# Shaping a minibinder against a bacterial lipocalin-like protein

Our target is a bacterial protein with a lipocalin-like domain. The site consists mainly of a short acidic stretch and a loop carrying two prolines and basic side chains.

Here is the target: MDPLLQHWIHSHEEDTDTEMVFRPASFNFPPARGRKGFELSPDGALIDYGIGPADRRQQTSGKWKRTGDDLTLDAGARRVLKIVSVSNDRLVAKK

And here is our starting binder, 63 residues in four helices: QNYSAEEYFEFFLDALLAGDERAARRYYYLMAGQDPITRERLRADPGVFRRFLEYQREYYLGQ

Here is the predicted structure of the unmutated complex.
Amino acid sequence: MDPLLQHWIHSHEEDTDTEMVFRPASFNFPPARGRKGFELSPDGALIDYGIGPADRRQQTSGKWKRTGDDLTLDAGARRVLKIVSVSNDRLVAKK
Amino acid sequence: QNYSAEEYFEFFLDALLAGDERAARRYYYLMAGQDPITRERLRADPGVFRRFLEYQREYYLGQ
């Protein structure tokens, strides 16, 4: 099973100056509002979990792909995350 | 009297929305007392409070 194929939530408290840390949605996150994330499916489908107009949670469907260490997330706006490491319970990417 | 981590977080938010940063900081530290993950993060890096405060402020006030 590819560990990348999960629902990832940005664990912003764990960030460093240069890296972002994500945990699976099942992680026992401390309380916070506005946690953002994304879900990667085996068929290349992406769901972006963001904050929309009027401070509402929104899901945006899109596509993802991985080329080497580049994880491309395209859900309206395109982002590329440079993967540093990935395991079943932790995803680290460069800022 | 000890509240849950979730209850202290709500007190933190109330303080933040009231513009009372001293109270917000106090409630964040009380939340850490009830949440082992936050407690360990604060122990390892006290800067986590500032990052959390700024994230929550941007979500609520800076949109």

Every structure and every shift in binding we discuss comes from computation, and none has been checked by experiment.

At the start, binder helices 1 and 2 meet target P31, while helix 3 lies against target F27, N28 and P30 and reaches E14. Helix 4 runs from target E13 past R33 and G34 to I51 and D55. We compare each variant with its parent, the best design so far. Substitutions are always in the binder.

## T38->R and E54->D

We begin with T38->R and E54->D, which score level with the parent. In helix 3, threonine only grazes target P30, whereas arginine rests on it and hydrogen-bonds to N28. Position 54 has no lasting target contact either way. Packing lost elsewhere may offset the new bonds, and we keep the parent.

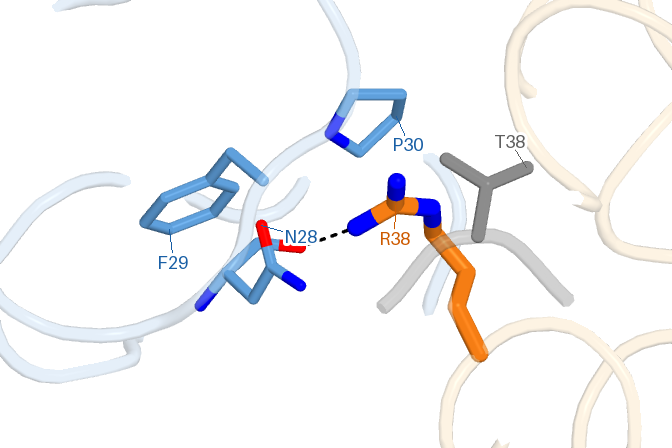
T38->R by target N28, F29 and P30, with the old binder overlaid on the new pose, the old side chain gray, the new one orange and the target blue. These views use one predicted model apiece and draw its polar contacts as dashes; the text goes by what most predictions agree on, which may be fewer bonds.

## D35->V

With D35->V, the modelled interaction gets weaker. The aspartate sits in the loop before helix 3, against target P30. The variant cannot be placed reliably, so we can only infer that a branched, nonpolar side chain suits this loop poorly.

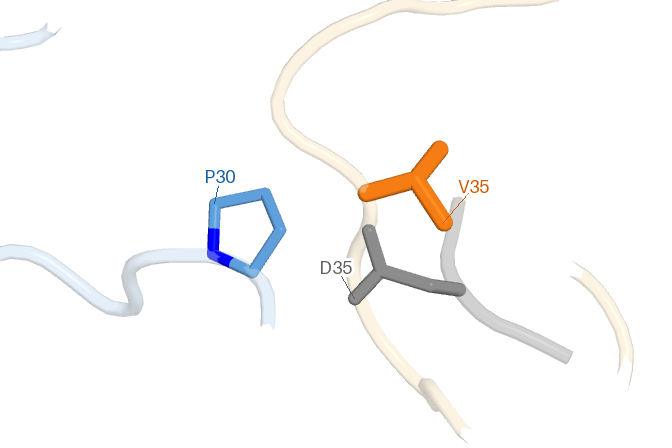
D35->V beside target P30, overlaid on the parent's pose.

## M31->I, Y55->R and Q63->I

The calculation strongly disfavors M31->I, Y55->R and Q63->I together. In the parent, M31 touches target P31, Y55 lies against target H12 and bonds to the G34 backbone, and Q63 hardly reaches the target. With no trustworthy new pose, we cannot divide the blame.

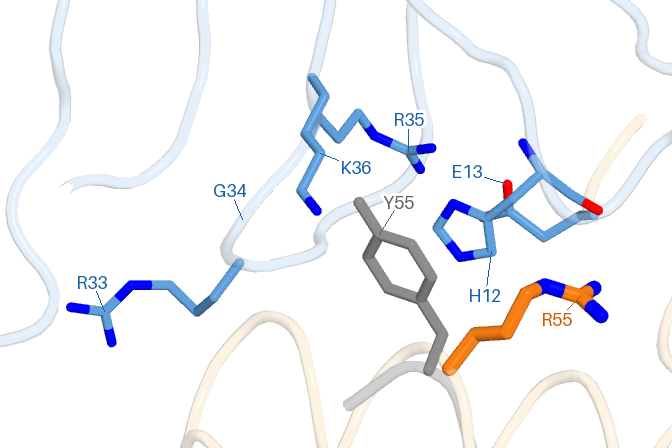
Y55->R on the parent's pose, near target H12, E13 and G34.

## T38->V

T38->V leaves the modelled interaction essentially unchanged. Valine swaps a hydroxyl for a methyl and settles against target P30, but binder D35 and I37 let go of that proline. It looks like an even trade, and the parent stays.

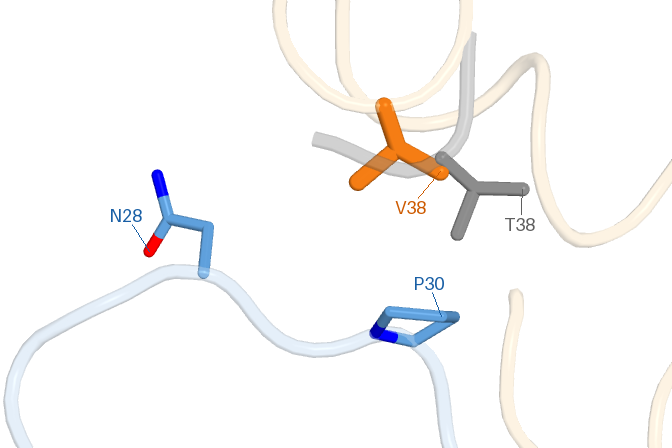
T38->V by target N28 and P30, with the old binder overlaid on the new pose.

## Q56->E and Q63->M

Next come Q56->E and Q63->M, which score far below the parent. Binder Q56, in helix 4, leans on target R33 and hydrogen-bonds to its backbone. Glutamate lacks the amide's hydrogen-bond donor, which might matter, but the pose is uncertain and the binder's last residue changes too.

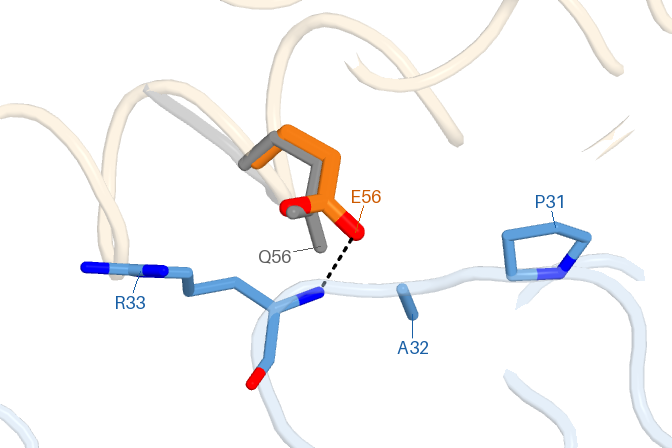
Q56->E with target P31, A32 and R33.

## E6->L and R51->Q

The modelled interaction gets much weaker with E6->L and R51->Q. In the parent, E6 in helix 1 touches target P31, and R51 in helix 4 bonds to the backbone of target E13. The shorter glutamine may fall short, though we have no dependable structure, and either substitution could be responsible.

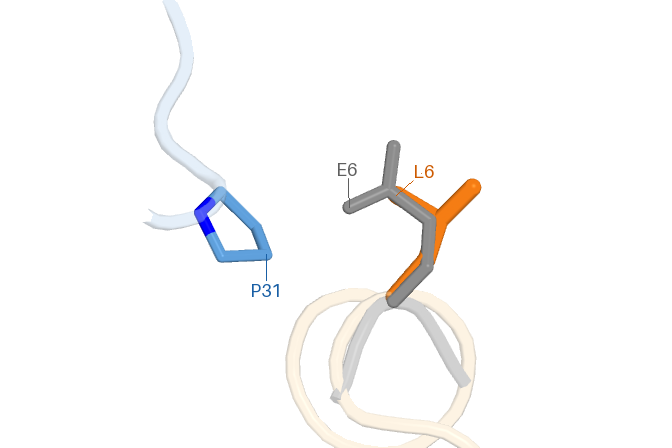
E6->L next to target P31, placed on the parent's pose.

## Y55->F

Y55->F alone is strongly disfavored by the calculation. Phenylalanine keeps the ring that lies against target H12 and G34, but has no hydroxyl to offer the G34 backbone. No clear pose emerges; still, so small a change suggests that the polar tip matters.

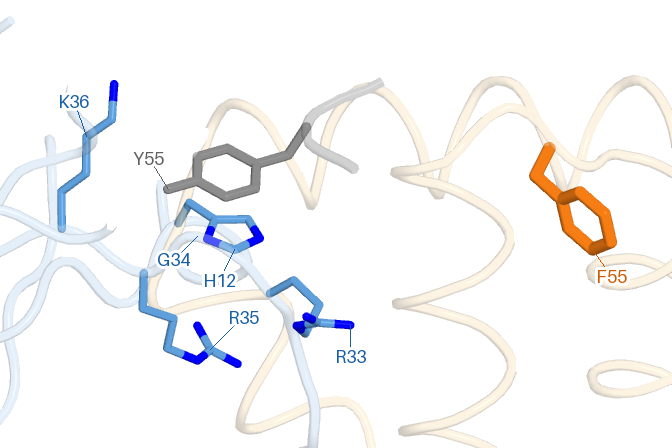
Y55->F on the parent's pose, among target H12, R33 and G34.

## Q56->I

The Q56->I variant scores far below the parent. Isoleucine's side chain cannot replace glutamine's hydrogen bond to the backbone of target R33. That is a plausible cause, although the new arrangement is unresolved.

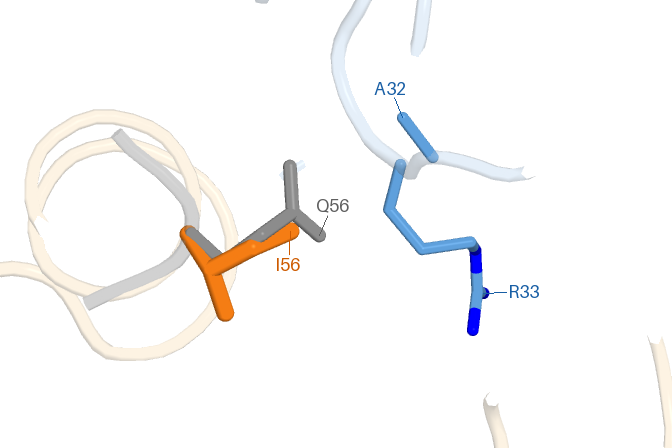
Q56->I beside target A32 and R33, overlaid on the parent's pose.

## Y55->S

With Y55->S, the modelled interaction gets stronger. Serine gives up tyrosine's contacts with target G34 and hydrogen-bonds to H12 instead, while binder R51 gains packing against target E13 and D15. Recall the phenylalanine: a hydroxyl appears to count for more here than a ring. This becomes our parent.

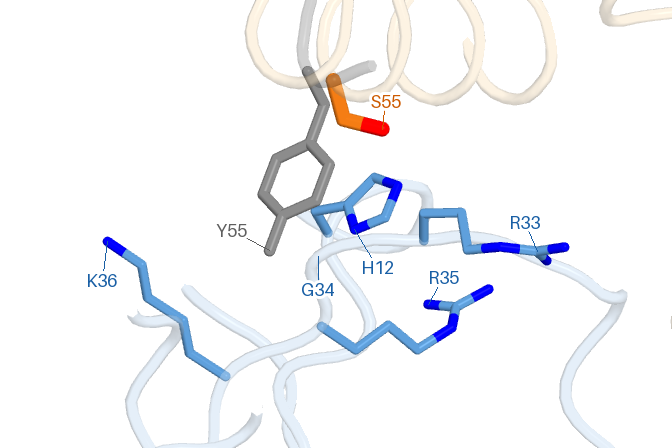
Y55->S with target H12 and the stretch from R33 to K36.

## D35->E

D35->E scores far below this new parent, in which the aspartate hydrogen-bonds to target N28. Glutamate keeps the charge and adds one methylene. The extra length may fit poorly in this particular background, but we lack a reliable pose to check.

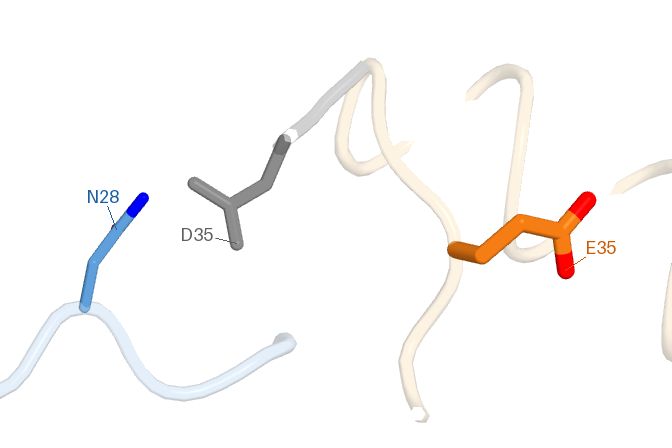
D35->E near target N28, placed on the parent's pose.

## E6->Q, E10->A and S55->F

Together, E6->Q, E10->A and S55->F make the modelled interaction much weaker. They alter a contact with target P31, remove the acid that pairs with target R33, and take away the hydroxyl that bonds to target H12. The binder's placement becomes uncertain, and any of the three could contribute.

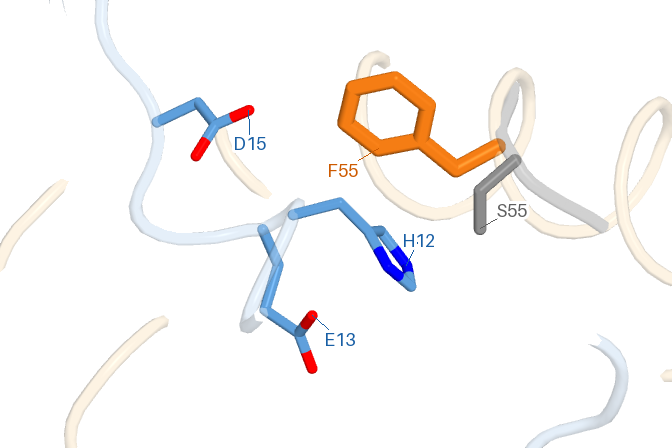
S55->F on the parent's pose, by target H12, E13 and D15.

## F9->E and R51->Y

The calculation heavily disfavors F9->E with R51->Y. Binder F9 covers target P31, A32 and R33, and binder R51 bonds to the backbone of target E13 and D15. Putting charge on a packing surface could be costly, as could losing arginine's donors. No credible pose helps us choose.

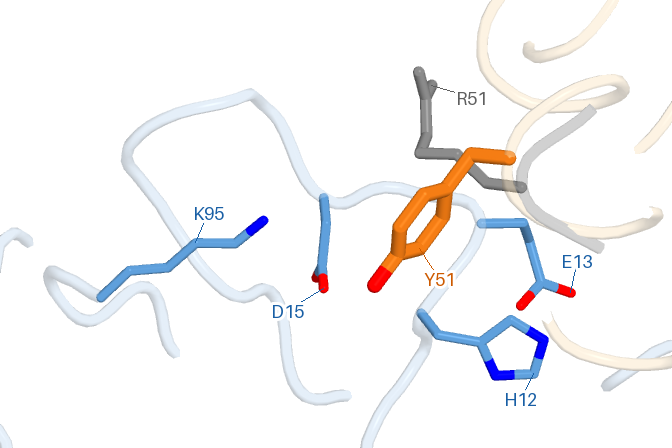
R51->Y near target H12, E13 and D15, overlaid on the parent's pose.

## T38->R

Now T38->R comes alone, on the parent carrying S55, and scores far below it. Where threonine just brushes target P30, arginine packs against it and bonds to the backbone of N28 and F29. These contacts look helpful and do not explain the result.

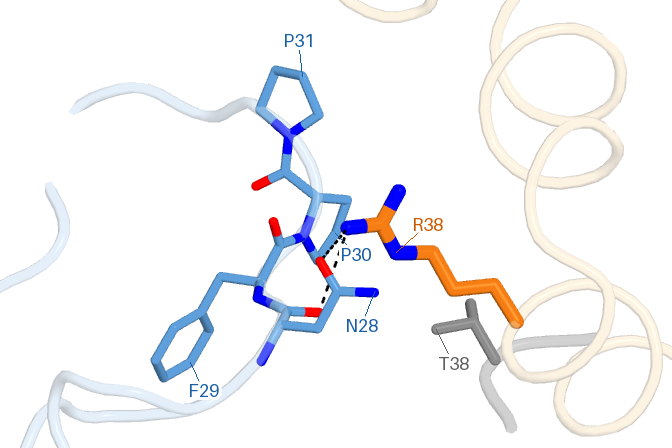
T38->R with target N28, F29, P30 and P31.

## R51->L

R51->L makes the modelled interaction much weaker. Leucine can pack, but it offers neither hydrogen bonds to the backbone of target E13 and D15 nor a positive charge for that acidic stretch. Although the pose is undetermined, this single substitution suggests that arginine's polar end is important.

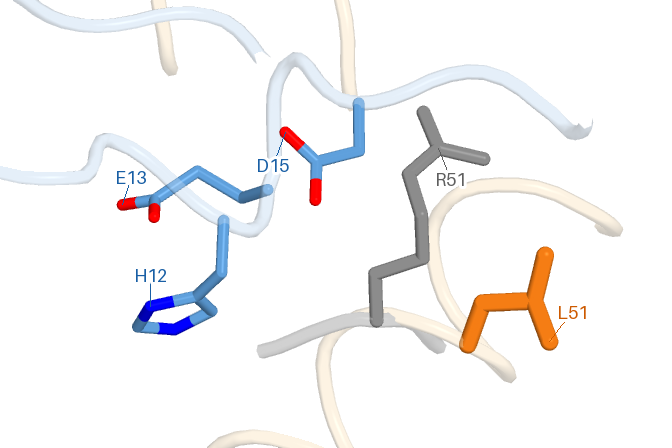
R51->L on the parent's pose, beside target H12, E13 and D15.

## F52->A and Y60->R

The pair F52->A and Y60->R is favored by the calculation. In helix 4, F52 packs against target E13 and A32, while alanine scarcely reaches H12 and E13. Binder Y60 rests on target R33, while arginine puts a like charge near it.

Neither change looks helpful locally. Elsewhere, binder D35 gains contact with target P30, and binder Q56 with target R33, so perhaps the binder settles differently. We carry both substitutions forward without crediting either alone.

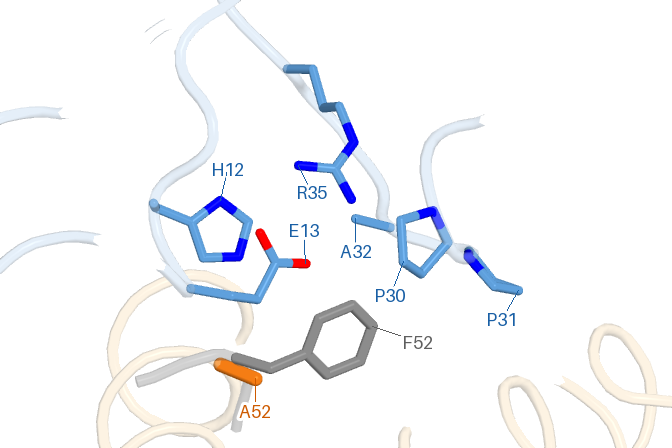
F52->A among target H12, E13, P30, P31 and A32.

## T38->R on the A52, R60 parent

We meet T38->R again, and here it scores above the parent. Threonine's glancing touch gives way to packing on target P30 and hydrogen bonds to N28 and the F29 backbone. Binder R41 also takes over from I37 at target F27 and N28.

We keep the arginine. Its own contacts are similar in all three appearances, so its value seems to depend on the surrounding binder.

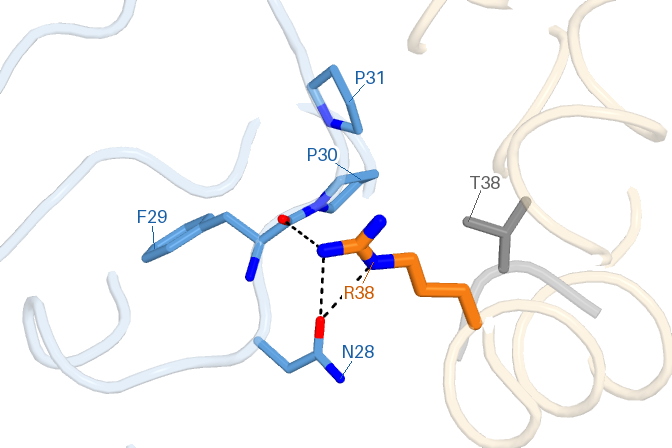
T38->R against the target loop from N28 to P31.

## D35->E, S55->Y and R60->Y

With D35->E, S55->Y and R60->Y, the modelled interaction gets stronger. Glutamate preserves aspartate's bond to target N28. Binder Y55 trades serine's bond to target H12 for one to the G34 backbone, and packs against both residues. Binder Y60 lies on target R33, where arginine had no persistent contact.

All three go forward. Notice that each runs against an earlier comparison, though we cannot say which drives this gain.

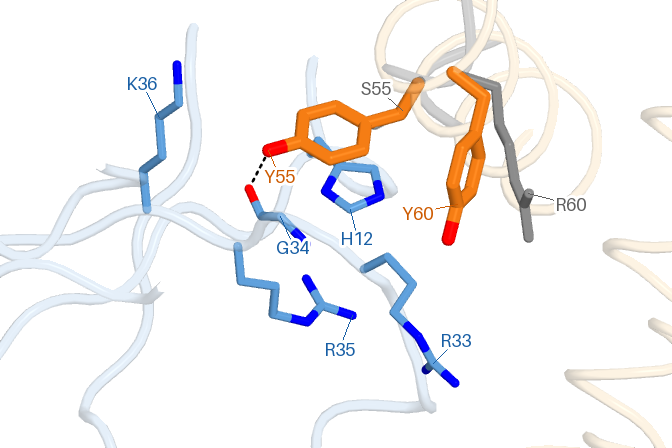
S55->Y and R60->Y with target H12, R33 and G34.

## L13->Q

L13->Q is strongly disfavored by the calculation. This helix 1 leucine packs against target R33, as does its binder neighbor F9. A polar amide may disrupt that nonpolar patch, but the variant yields no convincing pose.

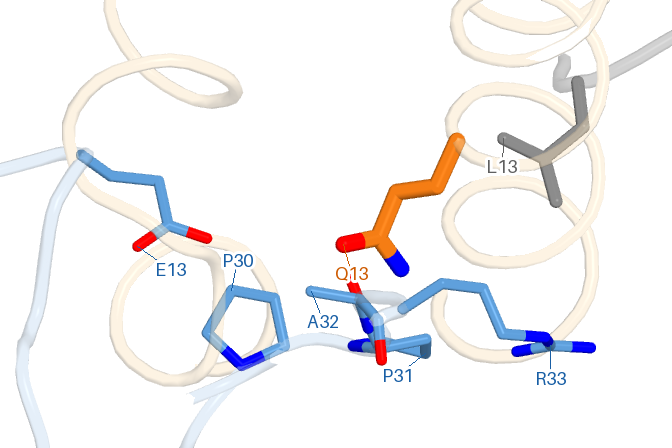
L13->Q near target P31, A32 and R33, placed on the parent's pose.

## Y28->K

The Y28->K variant scores far below the parent. The tyrosine, in helix 2, only skims target E13 and P30, and the new complex is too uncertain to read. Such light contacts do not explain the loss; the ring might support the binder's own fold.

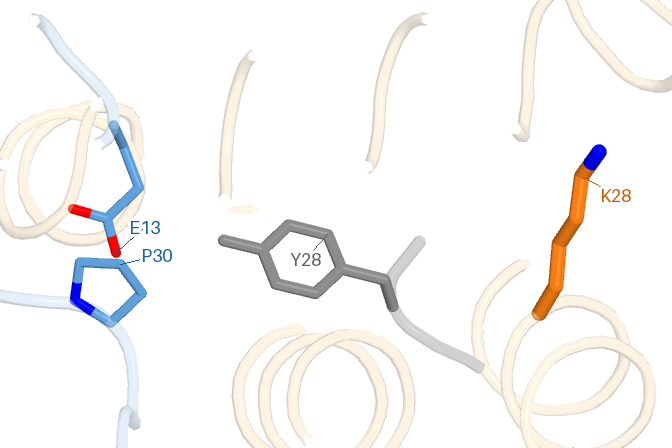
Y28->K on the parent's pose, with target E13 and P30.

## The resulting design: D35->E, T38->R and F52->A

Our best design is the one produced by D35->E, S55->Y and R60->Y, and it scores far above the start. Because both tyrosines are restored, its net substitutions are just D35->E, T38->R and F52->A.

Here is its sequence: QNYSAEEYFEFFLDALLAGDERAARRYYYLMAGQEPIRRERLRADPGVFRRALEYQREYYLGQ

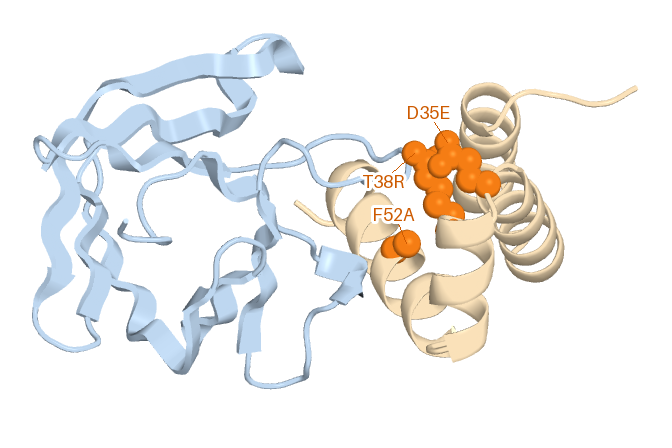
The whole complex, with the target pale blue, the binder pale orange, and the side chains from D35->E, T38->R and F52->A as orange spheres.

So what does this target want? In a confidently modelled interface, the predictions favor nonpolar packing along target P31 to R33, supplied by binder F9, L13 and M31. Target R33 also receives a salt bridge from binder E10, a backbone hydrogen bond from Q56, and the rings of Y59 and Y60. Binder Y59 extends to target I51 and D55.

At the acidic stretch, the predictions favor arginine at binder position 51, bonding to the target backbone. At position 55 they favor a hydroxyl, from serine or tyrosine. Binder E35 and R38 bond to target N28, but they appear in favored variants only once the small A52 is present, so treat them as dependent on context.

The calculations argue against nonpolar replacements at binder positions 35, 51, 55 and 56, glutamine at 13 and lysine at 28. They favor keeping the hydrogen bonds to the target's backbone, with nonpolar packing around its proline-bearing loop.